# Mutating a minibinder against PLASTID REDOX INSENSITIVE 2

Target, chloroplastic PLASTID REDOX INSENSITIVE 2 from Mesangiospermae (possibly a single domain): MPVLKAGLCCVTWISQETERFRSHLLTKLSKKDLFGDSIDEVVGICTEIFSTFLHSEYGGPGTLLVIPFIDMADTINERGLPGGPQAARTAVKWAQRHVDKDWKEWNGEDSS

Starting design, a 68-residue minibinder: SNHMRIEKDSLRQLLAILRSQAAKGWRLIRMRVEPFDRDYKVIFDYIRISSKGIEFKTLRMMLLVEDQ

The predicted pose of the binder on its target:
């Protein structure tokens, strides 16, 4: 029972962080005249890879790997969609600035 | 003069990857830097020797050039 709140908090944080990532990426990429009608699919690919990384690989501050961001670019390209490197660059910039900080704040490690 | 500078967050993450992988017992065999659009990618080749045998893995990260 007590572990459920901690475990639920981790799943909830991943869901919230994934939505923050999706919203940011959509906003930034919408300003680029590069994606056209493909933008939702590009954002979807990036978001799914990001969510999977948070569930399976992320272990807190200092463990953010950029492997998923190269995978984002590769997957976008493999599907014949535009802007893989540009989407990946946008994704990694946000993640490097926010993921560890957001995790710390969620777990009560912030500098209140 | 410094038209091409690497973002500090990318350098910090490079160092964090090196420390994290070493702490998990991975030994870096080779690190390569290659162009990737306007940025770079870094390829890390690792080996880990344990009672279960020899493991290999490759990690890749983006190394971002600062915007002008």
């Amino acid at each position: 029972m007590p572990v459920l709140k901690a475990g639920l908090c981790c799943v909830t944080w991943i869901s919230q962080e994934t939505e923050r990532f999706r919203s940011h990426l959509l906003t930034k990429l919408s300003k680029k005249d590069l994606f056209g009608d493909s933008i939702d699919e590009v954002v979807g690919i990036c978001t799914e890879i990001f969510s999977t990384f948070l569930h399976s690989e992320y272990g807190g501050p200092g463990t953010l790997l950029v492997i998923p961001f190269i995978d984002m670019a590769d997957t976008i390209n493999e599907r014949g969609l535009p802007g893989g490197p540009q989407a990946a660059r946008t994704a990694v910039k946000w993640a490097q600035r926010h993921v560890d900080k957001d995790w710390k704040e969620w777990n009560g490690e912030d500098s209140s | 003069s410094n038209h091409m500078r690497i973002e500090k967050d990318s350098l910090r993450q490079l160092l964090a990857i090196l420390r994290s992988q070493a702490a998990k017992g991975w030994r870096l065999i080779r690190m390569r830097v290659e162009p990737f659009d306007r940025d770079y990618k870094v390829i890390f080749d690792y080996i880990r020797i344990s009672s279960k045998g020899i493991e290999f893995k490759t990690l890749r990260m983006m190394l971002l050039v600062e915007d002008q």

The target site combines a loop, Pro61 to Leu65, with helices bearing hydrophobic Val66, Ile70 and Val92, polar Gln96, and positively charged Arg89, Lys93 and Arg97. The binder lays its first helix against that loop and its third strand across the hydrophobic surface, while its acidic residues meet the positive charges.

All structures here, and every gain, loss or lack of change, are computed estimates rather than measurements. Each variant adds one binder mutation to the best design so far.

## Met61Gln

Met61, in the third strand, grazes target Val66 and Ile70. Glutamine is computed to be about neutral and is not kept. It just brushes target Leu65, suggesting that neither side chain contributes much.

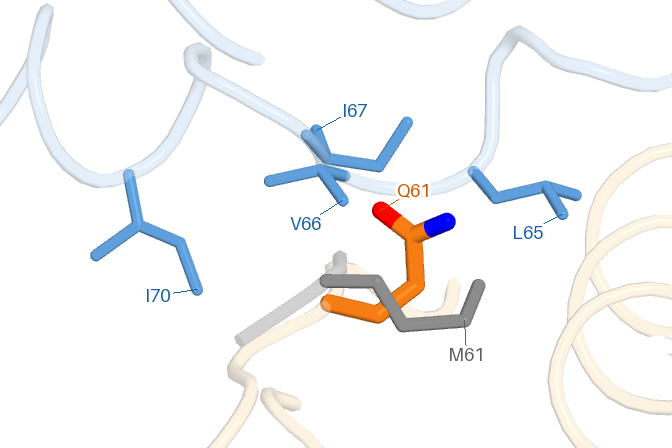
Met61Gln near target Leu65, Val66, Ile67 and Ile70, with the old side chain gray, the new one orange and target residues blue. In every panel, a dashed line is a polar contact in that particular model; a bond that most other predictions lack is treated as absent in the text.

## Ser10Tyr

Ser10, in the first helix, lightly touches target Gln96. The tyrosine variant is a poorer predicted binder. The ring finds no lasting contact, binder Glu7 loses its salt bridges to target Arg89 and Lys93, and binder Asp9 leaves target Gln96. The added bulk probably disturbs its neighbors.

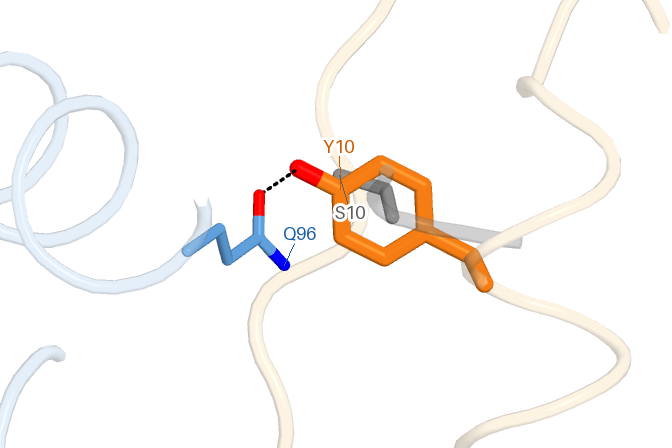
Ser10Tyr beside target Gln96.

## Leu64Phe

The binder's loop residue Leu64 rests against target Val92 and Lys93. Phenylalanine is computed to be highly unfavorable. No reliable binding arrangement emerges, perhaps because a rigid ring cannot fit where leucine sits.

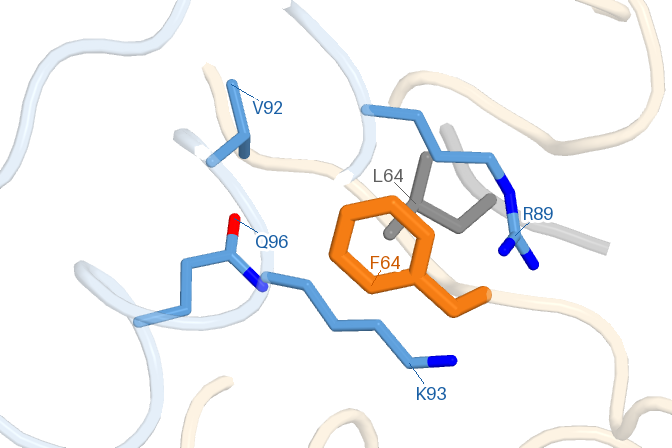
Leu64Phe with target Arg89, Val92, Lys93 and Gln96.

## Ile17Ala

Ile17, in the first helix, lies against target Leu65. Trimming it to alanine leaves predicted binding about the same, and isoleucine stays. Alanine still reaches Leu65, so the extra carbons appear dispensable.

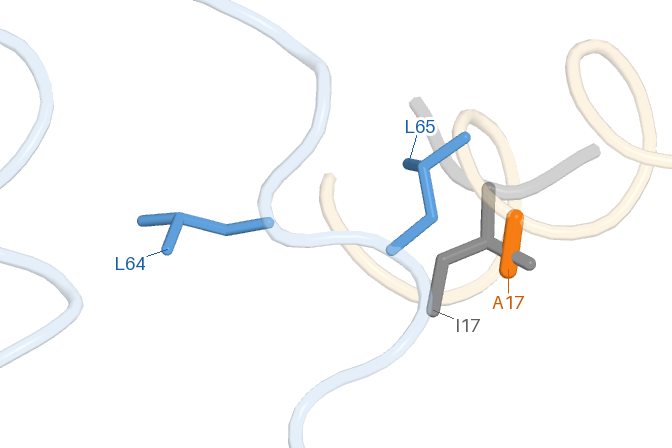
Ile17Ala beside target Leu64 and Leu65.

## Asp39Gln

Asp39, in the second strand, sits against target Arg89 and forms a salt bridge with it. Glutamine makes a poorer predicted binder. It only grazes Arg89, and the binder shifts, gaining contacts along its first helix while losing others at Phe36 and Arg38. The negative charge likely helps hold the binder in place.

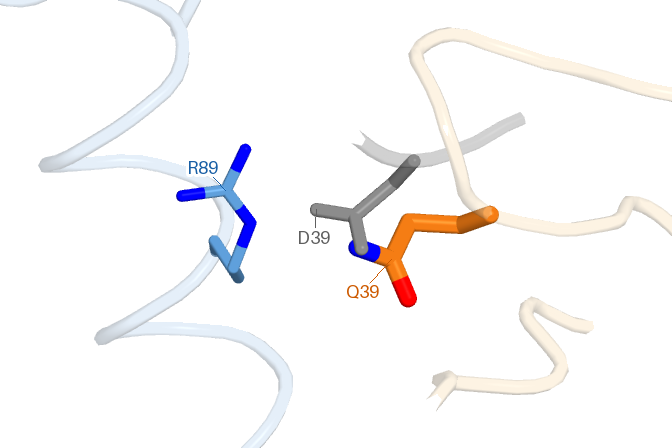
Asp39Gln beside target Arg89.

## Ser20Ala

Ser20, in the first helix, has no stable contact with the target. Alanine is computed to be favorable, and this variant becomes the best design so far. Ala20 lightly touches target Gly62, which hardly explains the gain. Alanine's greater preference for helices may contribute.

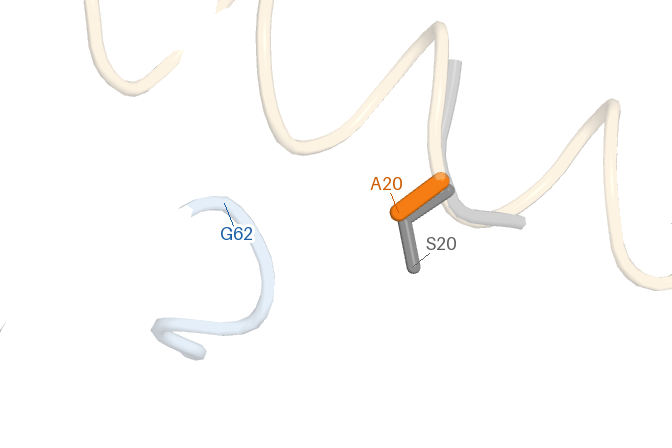
Ser20Ala near target Gly62.

## Ala16Tyr

Ala16, one helical turn earlier, brushes target Gly62. With tyrosine, the design is a poorer predicted binder. The new side chain lies against Gly62 and hydrogen bonds to its backbone, but binder Asp9 loses its packing against target Gln96. Accommodating the ring may cost more than the new contacts return.

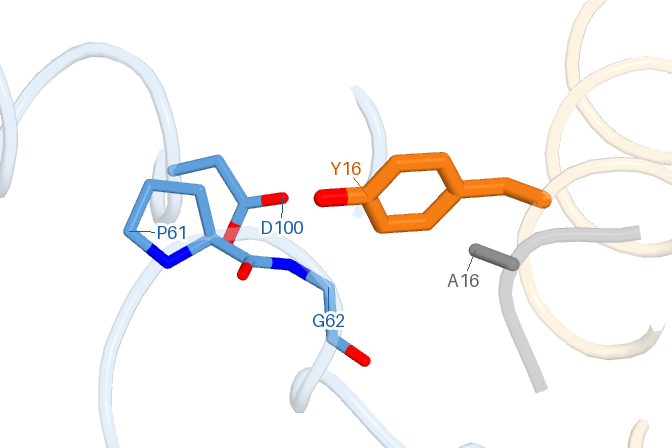
Ala16Tyr with target Pro61, Gly62 and Asp100.

## Lys41Met

Lys41, in the second strand, leans on target Ile70. The methionine variant is a far better predicted binder, and the mutation is carried forward with Ser20Ala. Met41 packs against target Val66, as binder Arg60 now does, and binder Leu64 gains contact with target Arg89. Methionine offers similar reach without a charge, which probably lets the hydrophobic surfaces meet without the cost of stripping water from lysine.

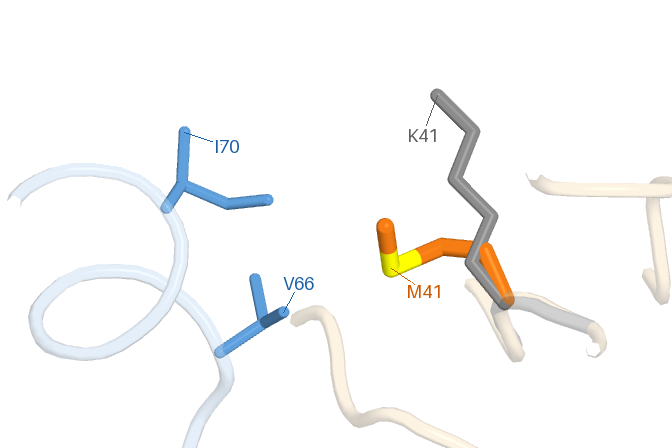
Lys41Met with target Val66 and Ile70, the old binder superimposed on the new pose.

## Glu7Asp

In the best design so far, loop residue Glu7 forms a salt bridge with target Lys93. Aspartate makes little computed difference and is not adopted. The shorter side chain only just reaches Lys93, so this bridge seems expendable. Binder Gln13 also gains packing against target Gln96, which may compensate.

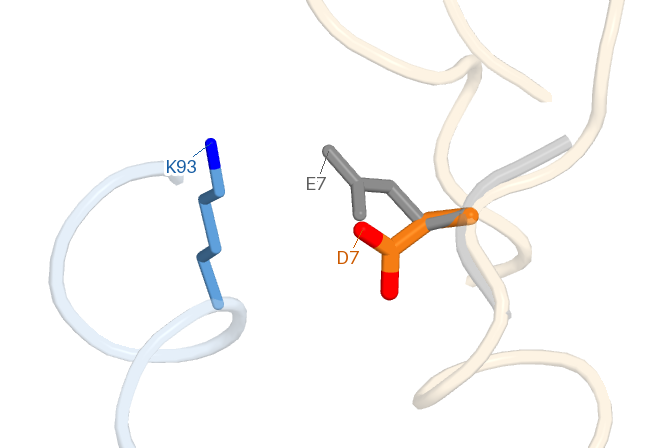
Glu7Asp beside target Lys93.

## Asp37Ser

Asp37, in a binder loop, makes glancing contact with target Pro85. The serine variant is neither a better nor a poorer predicted binder, so aspartate remains. Serine has no persistent target contact, consistent with a peripheral position.

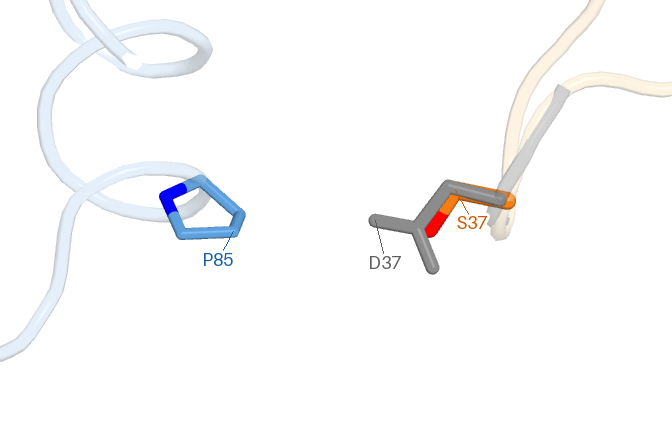
Asp37Ser near target Pro85.

## Glu7Phe

Here Glu7, the salt-bridge partner of target Lys93, becomes phenylalanine. The mutation is computed to be unfavorable. The ring rests on Lys93, while binder Asp67 loses its bridges to target Arg89 and Lys93. Since aspartate gives up position 7's own bridge without penalty, the disruption at Asp67 is the likelier cause.

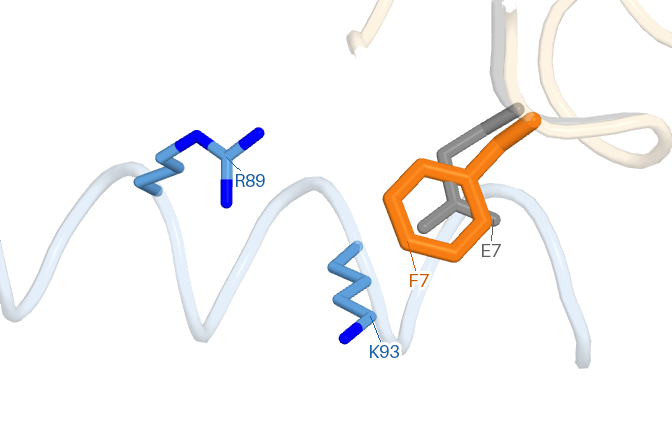
Glu7Phe with target Arg89 and Lys93.

## Gln21Glu

Gln21, in the first helix, skims target Gly62. Glutamate yields a much poorer predicted binder. It makes no lasting target contact, binder Met41 loses target Val66, and binder Leu64 loses target Arg89. The shape hardly changes, so the new charge may be responsible, though the local contacts do not explain how.

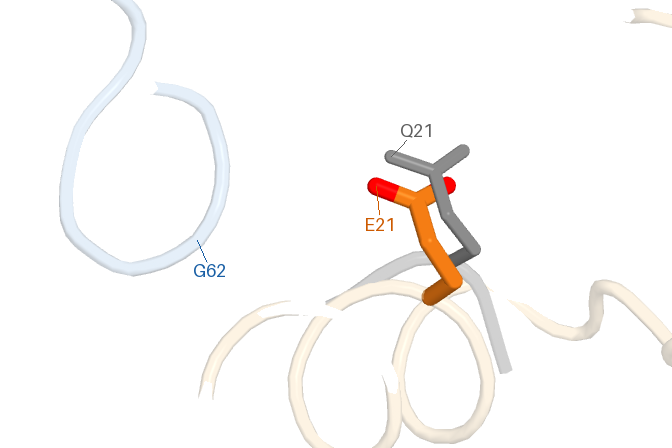
Gln21Glu near target Gly62.

## Phe36Leu

Phe36, in the first strand, rests on target Ile70. Predicted binding is essentially unchanged with leucine, and phenylalanine is retained. Leucine has no stable target contact, and binder Leu64 stops packing against target Arg89. Neither lost contact appears essential.

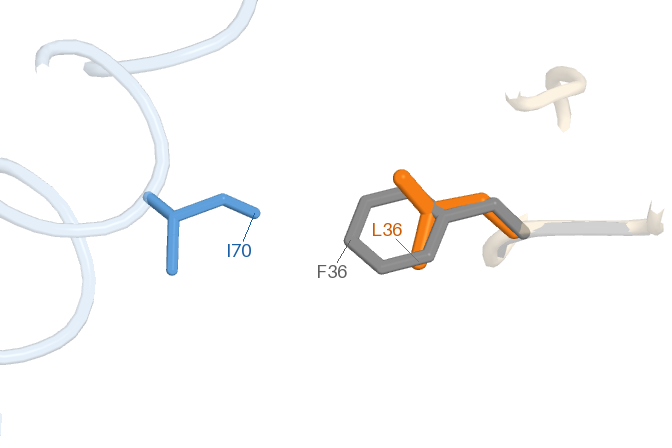
Phe36Leu beside target Ile70.

## Gln13Arg

Gln13, in the first helix, sits against the target's Leu64. Arginine is computed to be strongly unfavorable. It keeps that contact and hydrogen bonds to target Gln96, but the binder moves. Despite some new contacts elsewhere, binder Glu7, Asp9 and Ser10 lose their links to target Lys93, Arg97 and Gln96, respectively. A longer, positive side chain may be hard to accommodate near this basic helix.

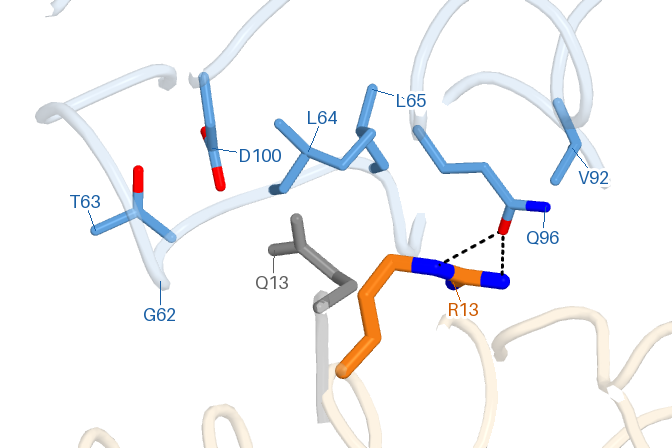
Gln13Arg with target Gly62 through Leu65, Val92, Gln96 and Asp100.

## Arg60Lys

Arg60, in the third strand, packs against target Val66, and their backbones are hydrogen bonded. Lysine gives a comparable predicted binder and is not carried forward. Both interactions persist, and binder Glu7 gains a salt bridge to target Arg97. The tolerance probably arises because either residue supplies the same backbone and a long aliphatic stem.

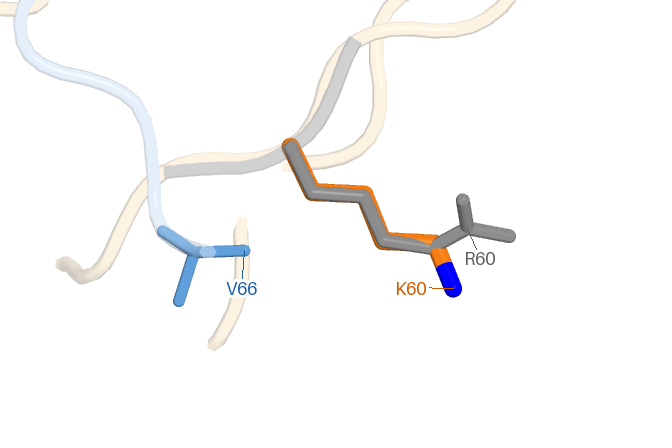
Arg60Lys beside target Val66.

## Asp67Glu

Asp67, in the binder's terminal loop, forms salt bridges with target Arg89 and Lys93. Glutamate is computed to be roughly neutral, so aspartate stays. Only the Arg89 bridge survives, which suggests that it is sufficient here.

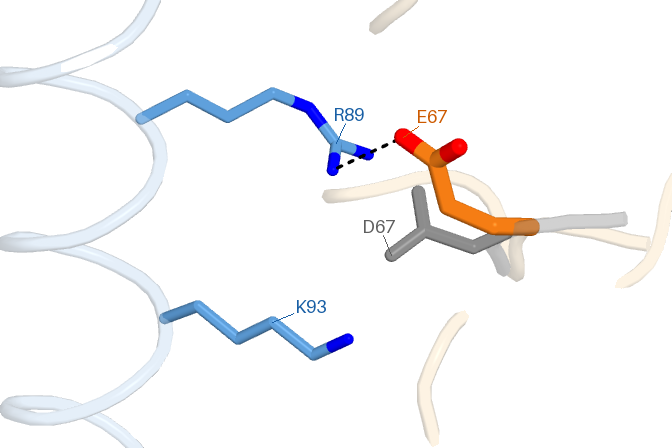
Asp67Glu with target Arg89 and Lys93.

## Leu64Tyr

Binder Leu64 now nestles among target Arg89, Val92 and Lys93. The tyrosine variant is a far poorer predicted binder. As with phenylalanine, the complex cannot be modelled with confidence. The shared result suggests a space that suits leucine but not an aromatic ring.

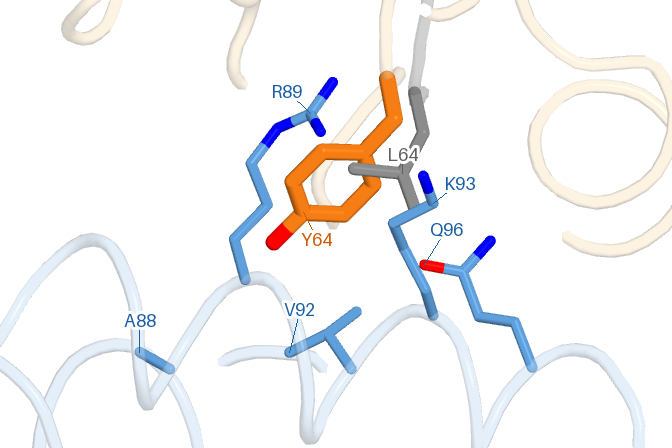
Leu64Tyr with target Ala88, Arg89, Val92, Lys93 and Gln96.

## Ser20Ala and Lys41Met together

The best design overall carries Ser20Ala and Lys41Met. It is a far better predicted binder than the starting design, and its interface is modelled with confidence.

Final sequence: SNHMRIEKDSLRQLLAILRAQAAKGWRLIRMRVEPFDRDYMVIFDYIRISSKGIEFKTLRMMLLVEDQ

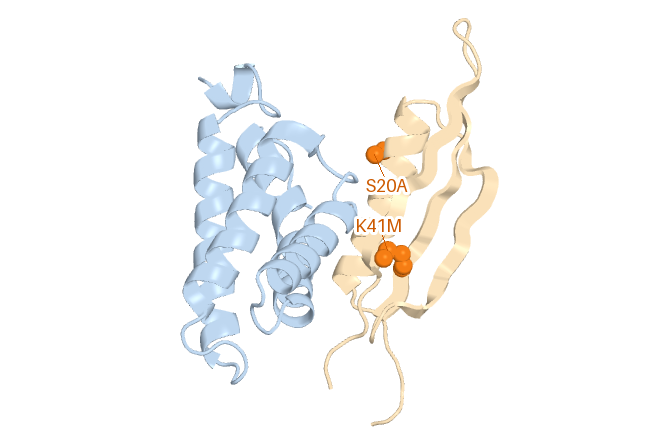
The final complex, with the target pale blue, the binder pale orange, and the Ser20Ala and Lys41Met side chains as orange spheres.

## What this target wants from a binder

The predictions favor a hydrophobic center, with binder Met41 against target Val66 and binder Leu64 against target Val92 and its neighbors. Position 41 does far better with methionine than lysine, and position 64 with leucine than either aromatic tried. Binder Met62, which is untested, spans both valines. Position 60 pairs with the target backbone and accepts arginine or lysine.

Around this center, the models favor acidic side chains facing target Arg89, namely aspartate at binder position 39 and either aspartate or glutamate at 67. Along the binder's first helix, they favor small residues at 10, 16 and 20, with alanine preferred to serine at 20, and neutral glutamine at 13 and 21. Binder positions 17, 36, 37 and 61 tolerate the replacements tried.

The predictions argue against aromatic rings at binder positions 7, 10, 16 and 64, arginine at 13, glutamate at 21, and removing the charge at 39. Because a new local contact can come with losses elsewhere, each mutation is best judged across the whole interface.